Substitutions in a nanobody directed against ALKBH2

The target was the DNA oxidative demethylase ALKBH2 from Protostomia.

Target sequence: MLKIFFQVAFGDDGLSYKFSGNCLPSKPWETCPIIFELKKCVESVVGCSFNFVLVNRYKDGSDHMGEHRDDEKELDTQAPIASLSFGAVREFAFRHMDSRGKNAKSNIPKQKIDLYPGSLLLMEYPTNKFWYHSLPARKNVFGVRVNLTFRKMIKL

Starting nanobody, numbered sequentially along the chain: QLQLQESGPGLVKPSETLSLTCTVSGGSQNAFFFFDGWIRQPPGKGLEWIGDILGSELPFYNPSLENRVTISVDTSKNQFSLKLSSVTAADTAVYYCARQEDFLDGNIAEFVRGQGTLVTVSS

Structure prediction before any mutation:
Amino acid sequence: MLKIFFQVAFGDDGLSYKFSGNCLPSKPWETCPIIFELKKCVESVVGCSFNFVLVNRYKDGSDHMGEHRDDEKELDTQAPIASLSFGAVREFAFRHMDSRGKNAKSNIPKQKIDLYPGSLLLMEYPTNKFWYHSLPARKNVFGVRVNLTFRKMIKL
Amino acid sequence: QLQLQESGPGLVKPSETLSLTCTVSGGSQNAFFFFDGWIRQPPGKGLEWIGDILGSELPFYNPSLENRVTISVDTSKNQFSLKLSSVTAADTAVYYCARQEDFLDGNIAEFVRGQGTLVTVSS
């Protein structure tokens, strides 16, 4: 897949998102006050601070995110990842590492969650260690989805 | 009830800037976010997403148009606009404005589209 969806990042000075050899630097919080207001709201609900947000826009159901784990070394593993969703409902999937692929060691069931607009999904340690997550393509979804993934990053 | 109306010139000369305005009336008091945007349908072709703007602040543009497109919001007039620069005959299309309202209370987002306006690019 050459390009699956739009991404932009906001965060504290000097932070960036690094994935597959690419680097997406963060824009200052003041460049988008509505994102900063959402950060404050999410921090109030979750009870911890975040210094970085990744904004993903899926134009329709053909835009998707393949199975992966967030394994960047800049990510604070003690802090949760908070995912705030807007727009079209999309199914989010978790697959346990031991039930994945042709050499699966168990039959732990895949978990599926519909992400409704206004919903907040909290992924806490150790979920990202043992579970792969994805946003599968859904050709019958025609609406836009925007997801804000709040994170606590560590400067290296 | 949310309603959208496109306005602007129906004829634009090549190399000039296409400029459209969408006037929004109605809407929900409990909507938190708006995705205000533009789509178009060239003759005999499918719908093409041009771009949208989240919460009046964060634009997203179709990469094929991103160097020529600007979407802006005038909240005081409850309007948002499209500017598409350096137009050619390929930009002839029916242009639609659209709004998708999102709620923090888990309700399904409401999507509304205008009736559309034909813009012809011709000498």

All structures and binding effects described here were predicted by computation, and none was measured.

Mutant 1. Phe33Thr/Gln100Ile was made in the starting nanobody, the first parent sequence. Phe33 in CDR1 had rested against target Ile34, Leu38 and Phe86, and Gln100 in CDR3 had hydrogen-bonded to the backbone of target Val144. Modelled in complex with the target, the mutant was seemingly a weaker binder and was dropped. It could not be placed reliably, so its contacts were unknown. Loss of the aromatic ring, the hydrogen-bonding amide or both may have been responsible.

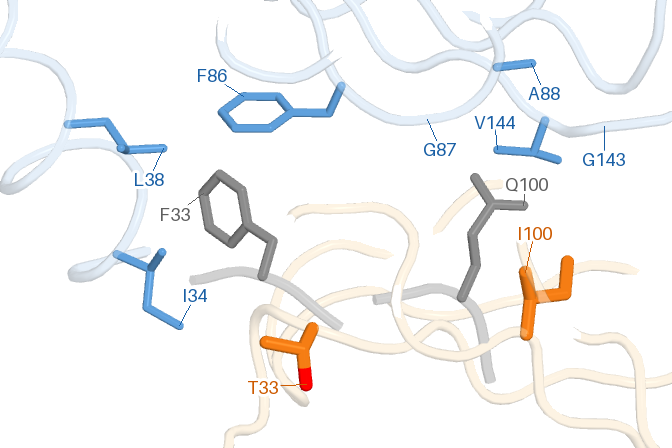
Phe33Thr/Gln100Ile near target Ile34, Leu38, Phe86 and Val144, with old side chains in gray, new ones in orange and target residues in blue. Throughout, dashed lines are the polar contacts of just the one model drawn; only those that persist from model to model count as bonds in the text.

Mutant 2. Asp102Thr replaced a CDR3 residue that had contacted target Phe86 and hydrogen-bonded to the backbone of Gly87. After this substitution, the binder showed approximate parity in predicted affinity with the parent sequence, which was retained. The mutant's binding geometry was uncertain, but threonine, also short and polar, may have been a passable stand-in for aspartate.

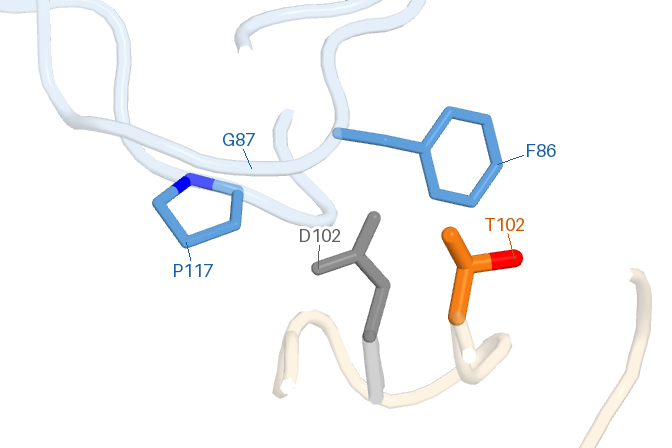
Asp102Thr with target Phe86, Gly87 and Pro117.

Mutant 3. Asp52Gln/Phe60Tyr altered two CDR2 residues that had met target Arg57, Asp52 through a salt bridge and Phe60 through packing. The mutant's predicted grip on the target loosened, and it was set aside. No dependable arrangement of the complex emerged. Neutral glutamine could not have kept the charge pairing, a plausible cause, while the effect of the tyrosine hydroxyl remained unresolved.

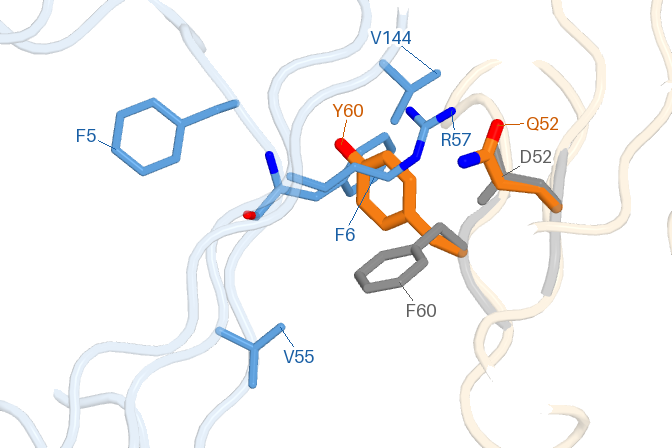
Asp52Gln/Phe60Tyr, superimposed on the parent complex, with target Phe6, Val55, Arg57 and Val144.

Mutant 4. Asp52Gln alone changed the salt-bridge partner of target Arg57, leaving binder Phe60 intact. When the binder took on this substitution, its modelled engagement with the target was impaired, and the parent sequence stood. The new contacts could not be established, but the result suggested that a longer, uncharged amide was no substitute for a carboxylate beside the arginine.

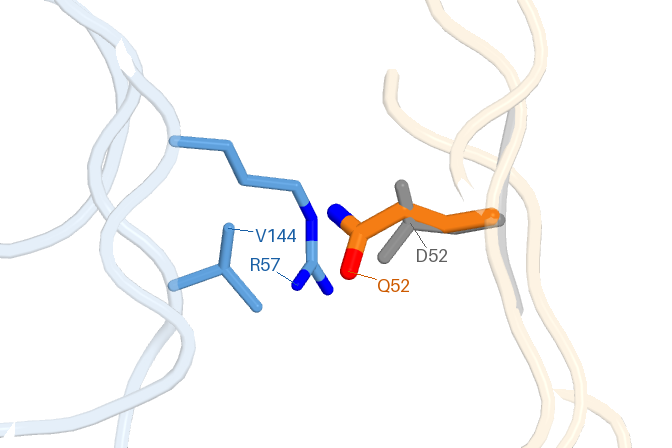
Asp52Gln, overlaid on the parent complex, with target Arg57 and Val144.

Mutant 5. Asp52Ile/Ala109Leu put branched hydrocarbon side chains in place of Asp52, which had paired with target Arg57, and CDR3 Ala109, which had lain against target Gly87. In the modelled complex, the mutant appeared to be a weaker binder and was discarded. Its orientation on the target was unclear. Removal of the charge at position 52 again offered an explanation, although crowding by the leucine could not be excluded.

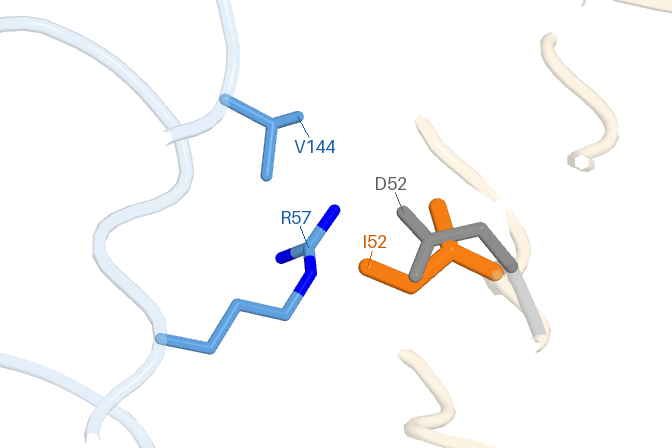
The Asp52Ile substitution, superimposed on the parent complex, with target Arg57 and Val144.

Mutant 6. Phe33Lys/Asp102Phe replaced the ring that had met target Ile34, Leu38 and Phe86, together with the aspartate beside target Phe86 and Gly87. After these substitutions, the binder showed a loss in predicted affinity relative to the parent sequence, which was kept. The model gave no trustworthy contacts. A charged lysine among nonpolar residues and a bulky ring against the target backbone could each have been unfavorable.

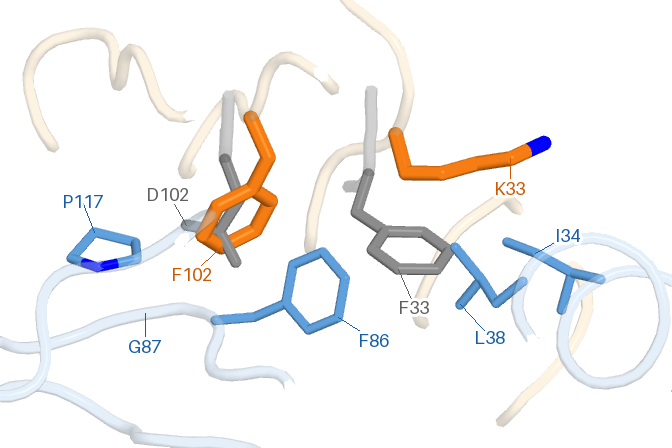
Phe33Lys/Asp102Phe with target Ile34, Leu38, Phe86, Gly87 and Pro117.

Mutant 7. Asp102Met placed a flexible, nonpolar side chain where aspartate had touched target Phe86 and bonded to the Gly87 backbone. The computed grip on the target loosened, and the substitution was not kept. Methionine could not be located with confidence. Since threonine had been tolerated, the position seemed to prefer a short, polar residue.

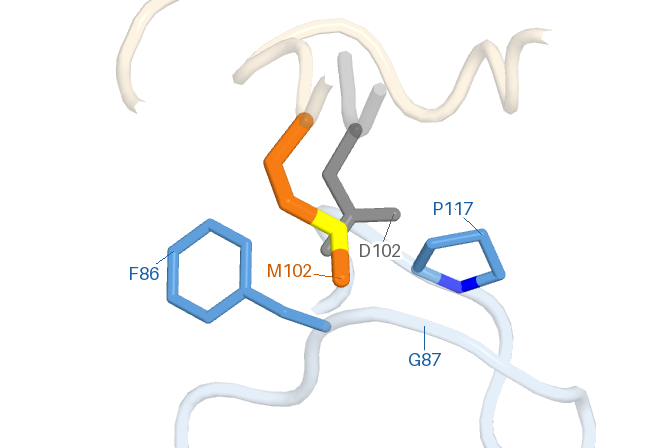
Asp102Met with target Phe86, Gly87 and Pro117.

Mutant 8. Phe60Gln exchanged the CDR2 ring lying against target Arg57 for an amide. With this substitution, the binder's engagement was predicted to be impaired, so the parent sequence remained. No reliable binding mode was found. An aromatic face can pack favorably against arginine, and glutamine probably offered less of that surface.

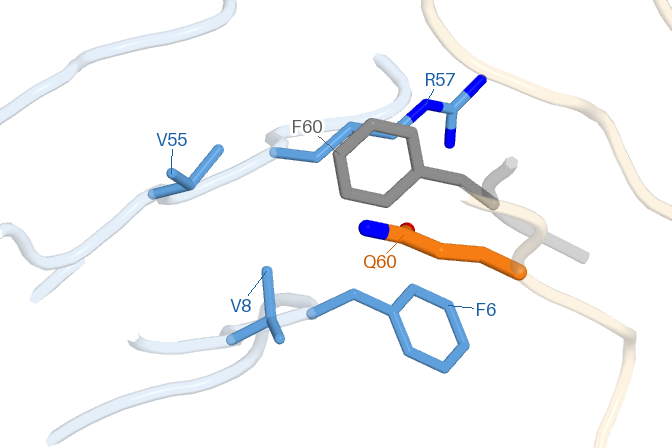
Phe60Gln with target Phe6, Val8, Val55 and Arg57.

Mutant 9. Ala31Ser added a hydroxyl to a CDR1 residue that had made no consistent contact with the target. Modelled in the complex, the mutant was seemingly a far stronger binder, and it became the parent sequence. Ser31 also lacked a regular partner, but contacts shifted elsewhere. Binder Phe35, Leu54 and Leu58 newly reached target Gly87, Phe86 and Ile35, respectively, while binder Phe32 left target Leu38 and binder Phe33 left target Ile34 and Leu38. Serine may have acted indirectly on the conformation of CDR1, as its own contacts did not explain the gain.

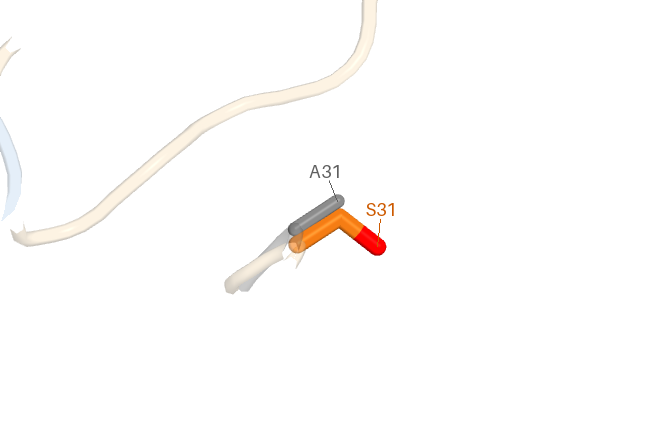
Ala31Ser, with the earlier binder overlaid on the mutant complex and no target residue near enough to be drawn.

Mutant 10. Asp102Ala/Ile108Thr changed two CDR3 residues. In the new parent sequence, Asp102 had contacted target Gly87 and Pro117 and hydrogen-bonded to the Gly87 backbone, whereas Ile108 had no stable target partner. After the substitutions, the binder showed a large loss in predicted affinity, and neither was carried forward. The complex was too uncertain to interpret, but the earlier contacts made position 102 the likelier source.

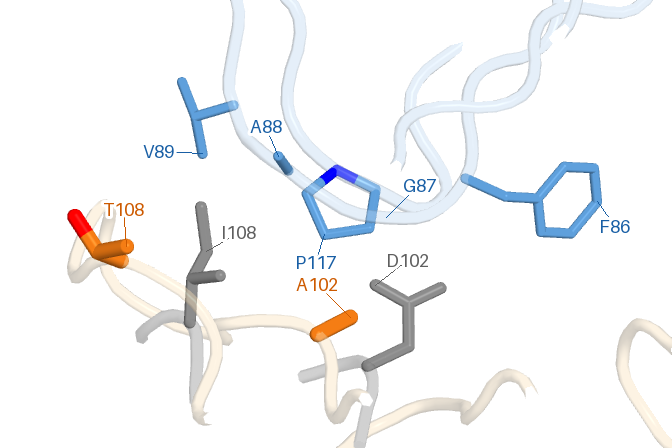
Asp102Ala/Ile108Thr, superimposed on the parent complex, with target Phe86, Gly87, Ala88, Val89 and Pro117.

Mutant 11. Phe32Asn/Asp102Asn replaced CDR1 Phe32, which had lain against target Phe86 and Gly118, and the aspartate adjoining target Gly87 and Pro117. The mutant's predicted grip loosened greatly, and it was dropped. Its position on the target was not resolved. Asparagine nearly preserves the shape of aspartate, so the lost charge may have mattered, but removal of the Phe32 ring could equally have been the cause.

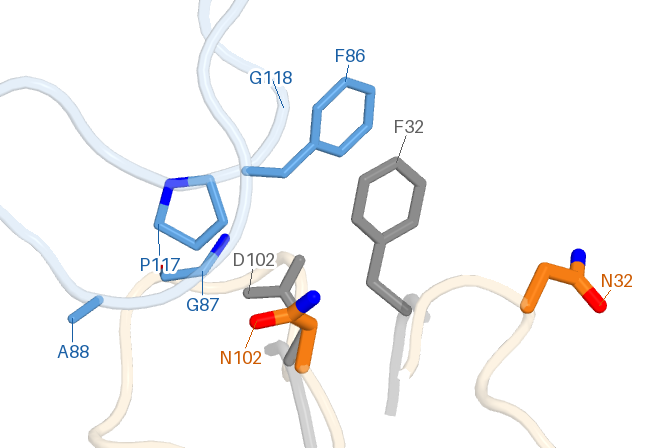
Phe32Asn/Asp102Asn with target Phe86, Gly87, Pro117 and Gly118.

Mutant 12. Ala109Pro altered a CDR3 residue that had no persistent target contact in this parent sequence. When the binder took on the proline, its computed engagement was impaired, and the parent sequence was unchanged. Pro109 met target Ala88, but binder Asp102 lost target Pro117 and binder Phe111 lost target Val144. Proline restricts the backbone and, in this background, may have shifted the loop at a cost greater than the new contact repaid.

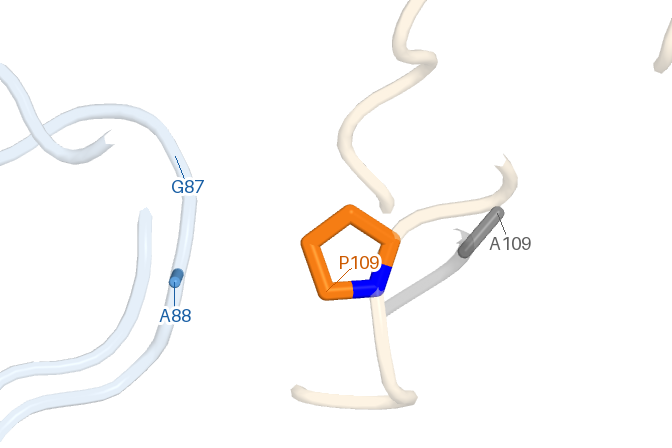
Ala109Pro with target Gly87 and Ala88.

Mutant 13. Tyr61Asp/Leu104Asp introduced acidic residues where CDR2 Tyr61 had grazed target Phe6 and CDR3 Leu104 had brushed target Pro117 and Gly118. Modelled with the target, the mutant seemed little different as a binder and was not adopted. Asp61 still skimmed target Phe6, and Asp104 had no lasting contact. Binder Ala109 gained target Ala88, while binder Asp102 lost its hydrogen bond to target Gly87. Both substituted sites were probably exposed enough to accommodate a charge.

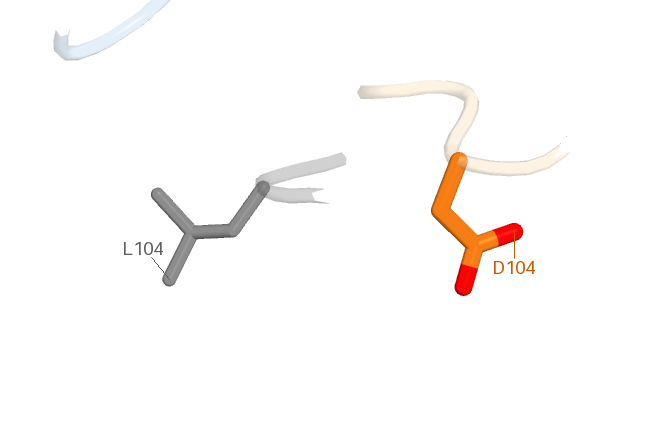
The Leu104Asp substitution, with the earlier binder overlaid on the mutant complex and no target residue near enough to be drawn.

Mutant 14. Asp102Ala alone trimmed the side chain that had engaged target Gly87 and Pro117 to a methyl group. After the substitution, predicted affinity fell far below that of the parent sequence, which was retained. No credible placement was obtained. This change was thus sufficient for a large loss without Ile108Thr, perhaps because alanine offered neither the polarity nor the packing of aspartate. The Gly87 hydrogen bond was unlikely to be the whole explanation, since mutant 13 had lost it without evident cost.

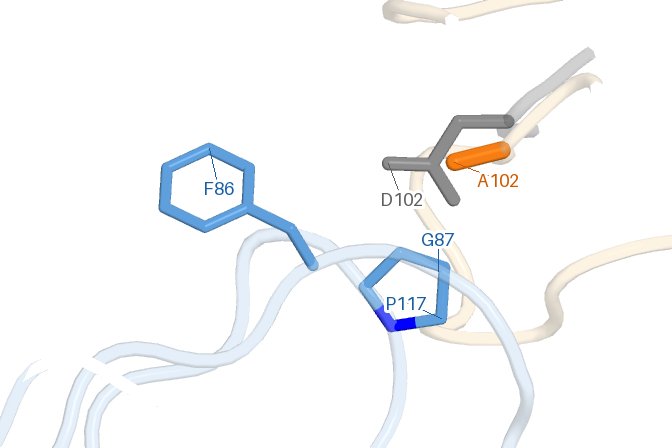
Asp102Ala, overlaid on the parent complex, with target Phe86, Gly87 and Pro117.

Mutant 15. Leu54Phe enlarged a CDR2 residue that had contacted target Phe86 and Val146. The predicted grip on the target tightened, and this mutant, which also carried Ser31, became the parent sequence. Phe54 kept both contacts and extended to target Leu38 and Leu148, probably filling the hydrophobic surface between helix and strands more completely. Binder Phe34 took over from Phe33 against target Phe86, binder Glu57 gained target Pro33, and binder Phe60 lost target Val55 and Val146.

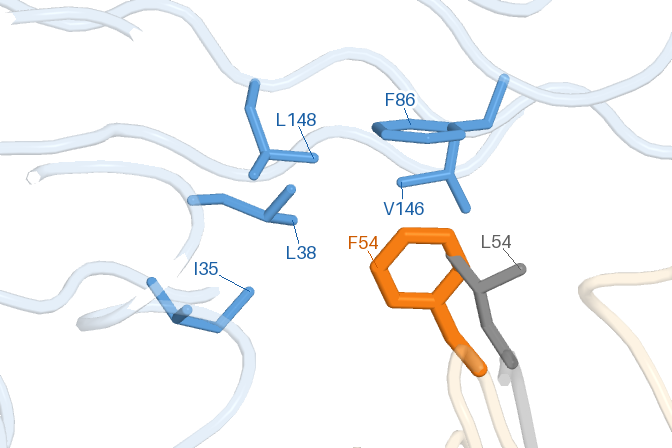
Leu54Phe with target Ile35, Leu38, Phe86, Val146 and Leu148.

Mutant 16. Gly55Leu added a side chain to a CDR2 position that had only just reached target Ile34. With this substitution, the binder's engagement was predicted to be impaired, and the parent sequence stood. Leu55 settled against target Ile34, binder Phe33 replaced Phe34 at target Phe86, and binder Asp102 gained a hydrogen bond to the target Gly87 backbone. These contacts did not explain the loss, although replacing a flexible glycine may have strained the loop.

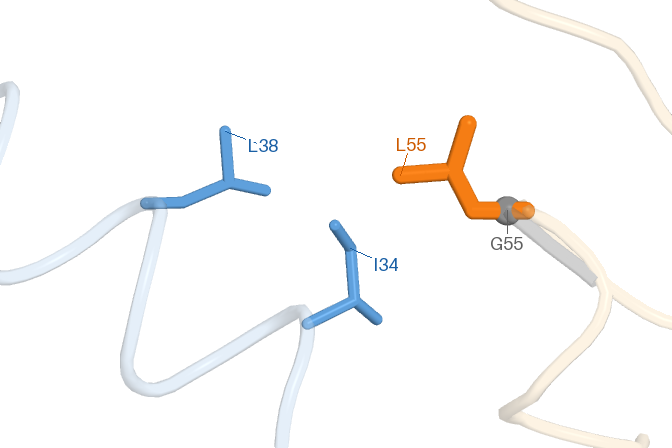
Gly55Leu with target Ile34 and Leu38.

Mutant 17. Phe54Gln/Phe103Leu replaced the ring seated among target Leu38, Phe86, Val146 and Leu148, and a CDR3 ring in marginal contact with target Pro117. In the modelled complex, the mutant appeared to be a far weaker binder and was discarded. Gln54 retained only target Val146, and Leu103 remained peripheral. Binder Phe32 moved onto target Ile34, Leu38 and Phe86, while binder Phe34 left that phenylalanine. A polar amide on the hydrophobic patch was the likelier cause, though neither substitution was tested alone.

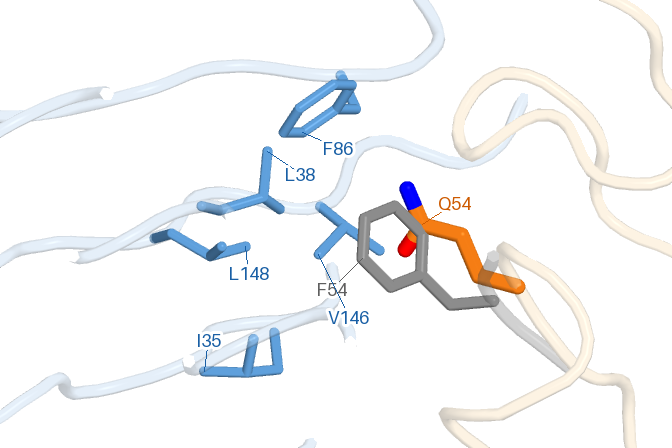
The Phe54Gln substitution with target Ile35, Leu38, Phe86, Val146 and Leu148.

Mutant 18. Gly55Leu/Ala109Pro changed the glycine that had lightly touched target Ile34 and the alanine that had lacked a regular target contact. After both substitutions, the binder showed a gain in predicted affinity over the parent sequence, and the pair was kept. Leu55 now spanned target Ile34 and Phe86, Pro109 met target Ala88, and binder Leu104 gained target Pro117. Binder Phe35 and Glu57 lost target Phe86 and Pro33, respectively. Each substitution had been unfavorable alone, so together they may have seated the loops differently. However, Ala109Pro had been tested alone only before Leu54Phe, which could also have altered its effect.

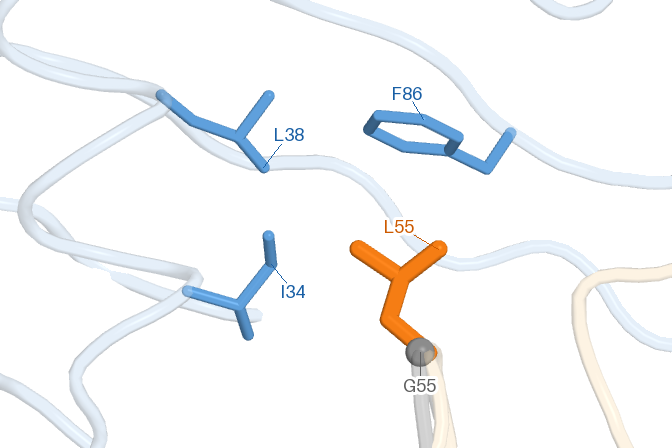
The Gly55Leu substitution of the double mutant with target Ile34, Leu38 and Phe86.

The best design overall was mutant 18, which carried Ala31Ser/Leu54Phe/Gly55Leu/Ala109Pro. Its interface was modelled with confidence, and it was predicted to bind far better than the starting nanobody.

Final sequence: QLQLQESGPGLVKPSETLSLTCTVSGGSQNSFFFFDGWIRQPPGKGLEWIGDIFLSELPFYNPSLENRVTISVDTSKNQFSLKLSSVTAADTAVYYCARQEDFLDGNIPEFVRGQGTLVTVSS

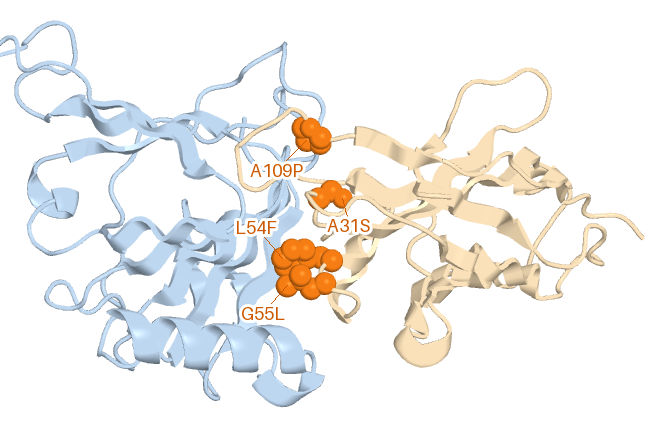
The whole final complex, with the target in pale blue, the binder in pale orange and side chains differing from the start as orange spheres.

Taken together, the predictions favored hydrophobic coverage of target Ile34, Phe86, Val144, Val146 and Leu148, supplied by binder Phe34, Phe35, Phe54 and Leu55. At position 54, an aromatic ring was preferred to leucine. Beside target Arg57, they favored an acidic residue at binder position 52 and phenylalanine at 60. Binder Trp49, Leu58, Phe60 and Pro63 together covered target Phe6, Val8 and Phe10, while binder Glu57 and Gln100 hydrogen-bonded to the target backbone at Ile34 and Val144, although of these only Phe60 was varied alone. Near target Gly87, binder position 102 was best kept short and polar, with aspartate retained and threonine tolerated in the starting background. Serine was favored at binder position 31 despite its lack of steady contact, and Leu55 and Pro109 were favorable as a pair alongside Phe54.

The predictions argued against neutralizing binder Asp52, placing alanine or methionine at 102, and exchanging the ring at 60 for a polar side chain. Double mutants suggested the same caution, less firmly, for the rings at 32, 33 and 54. An added contact was no guarantee of higher predicted affinity, as Leu55 and Pro109 each showed when introduced alone.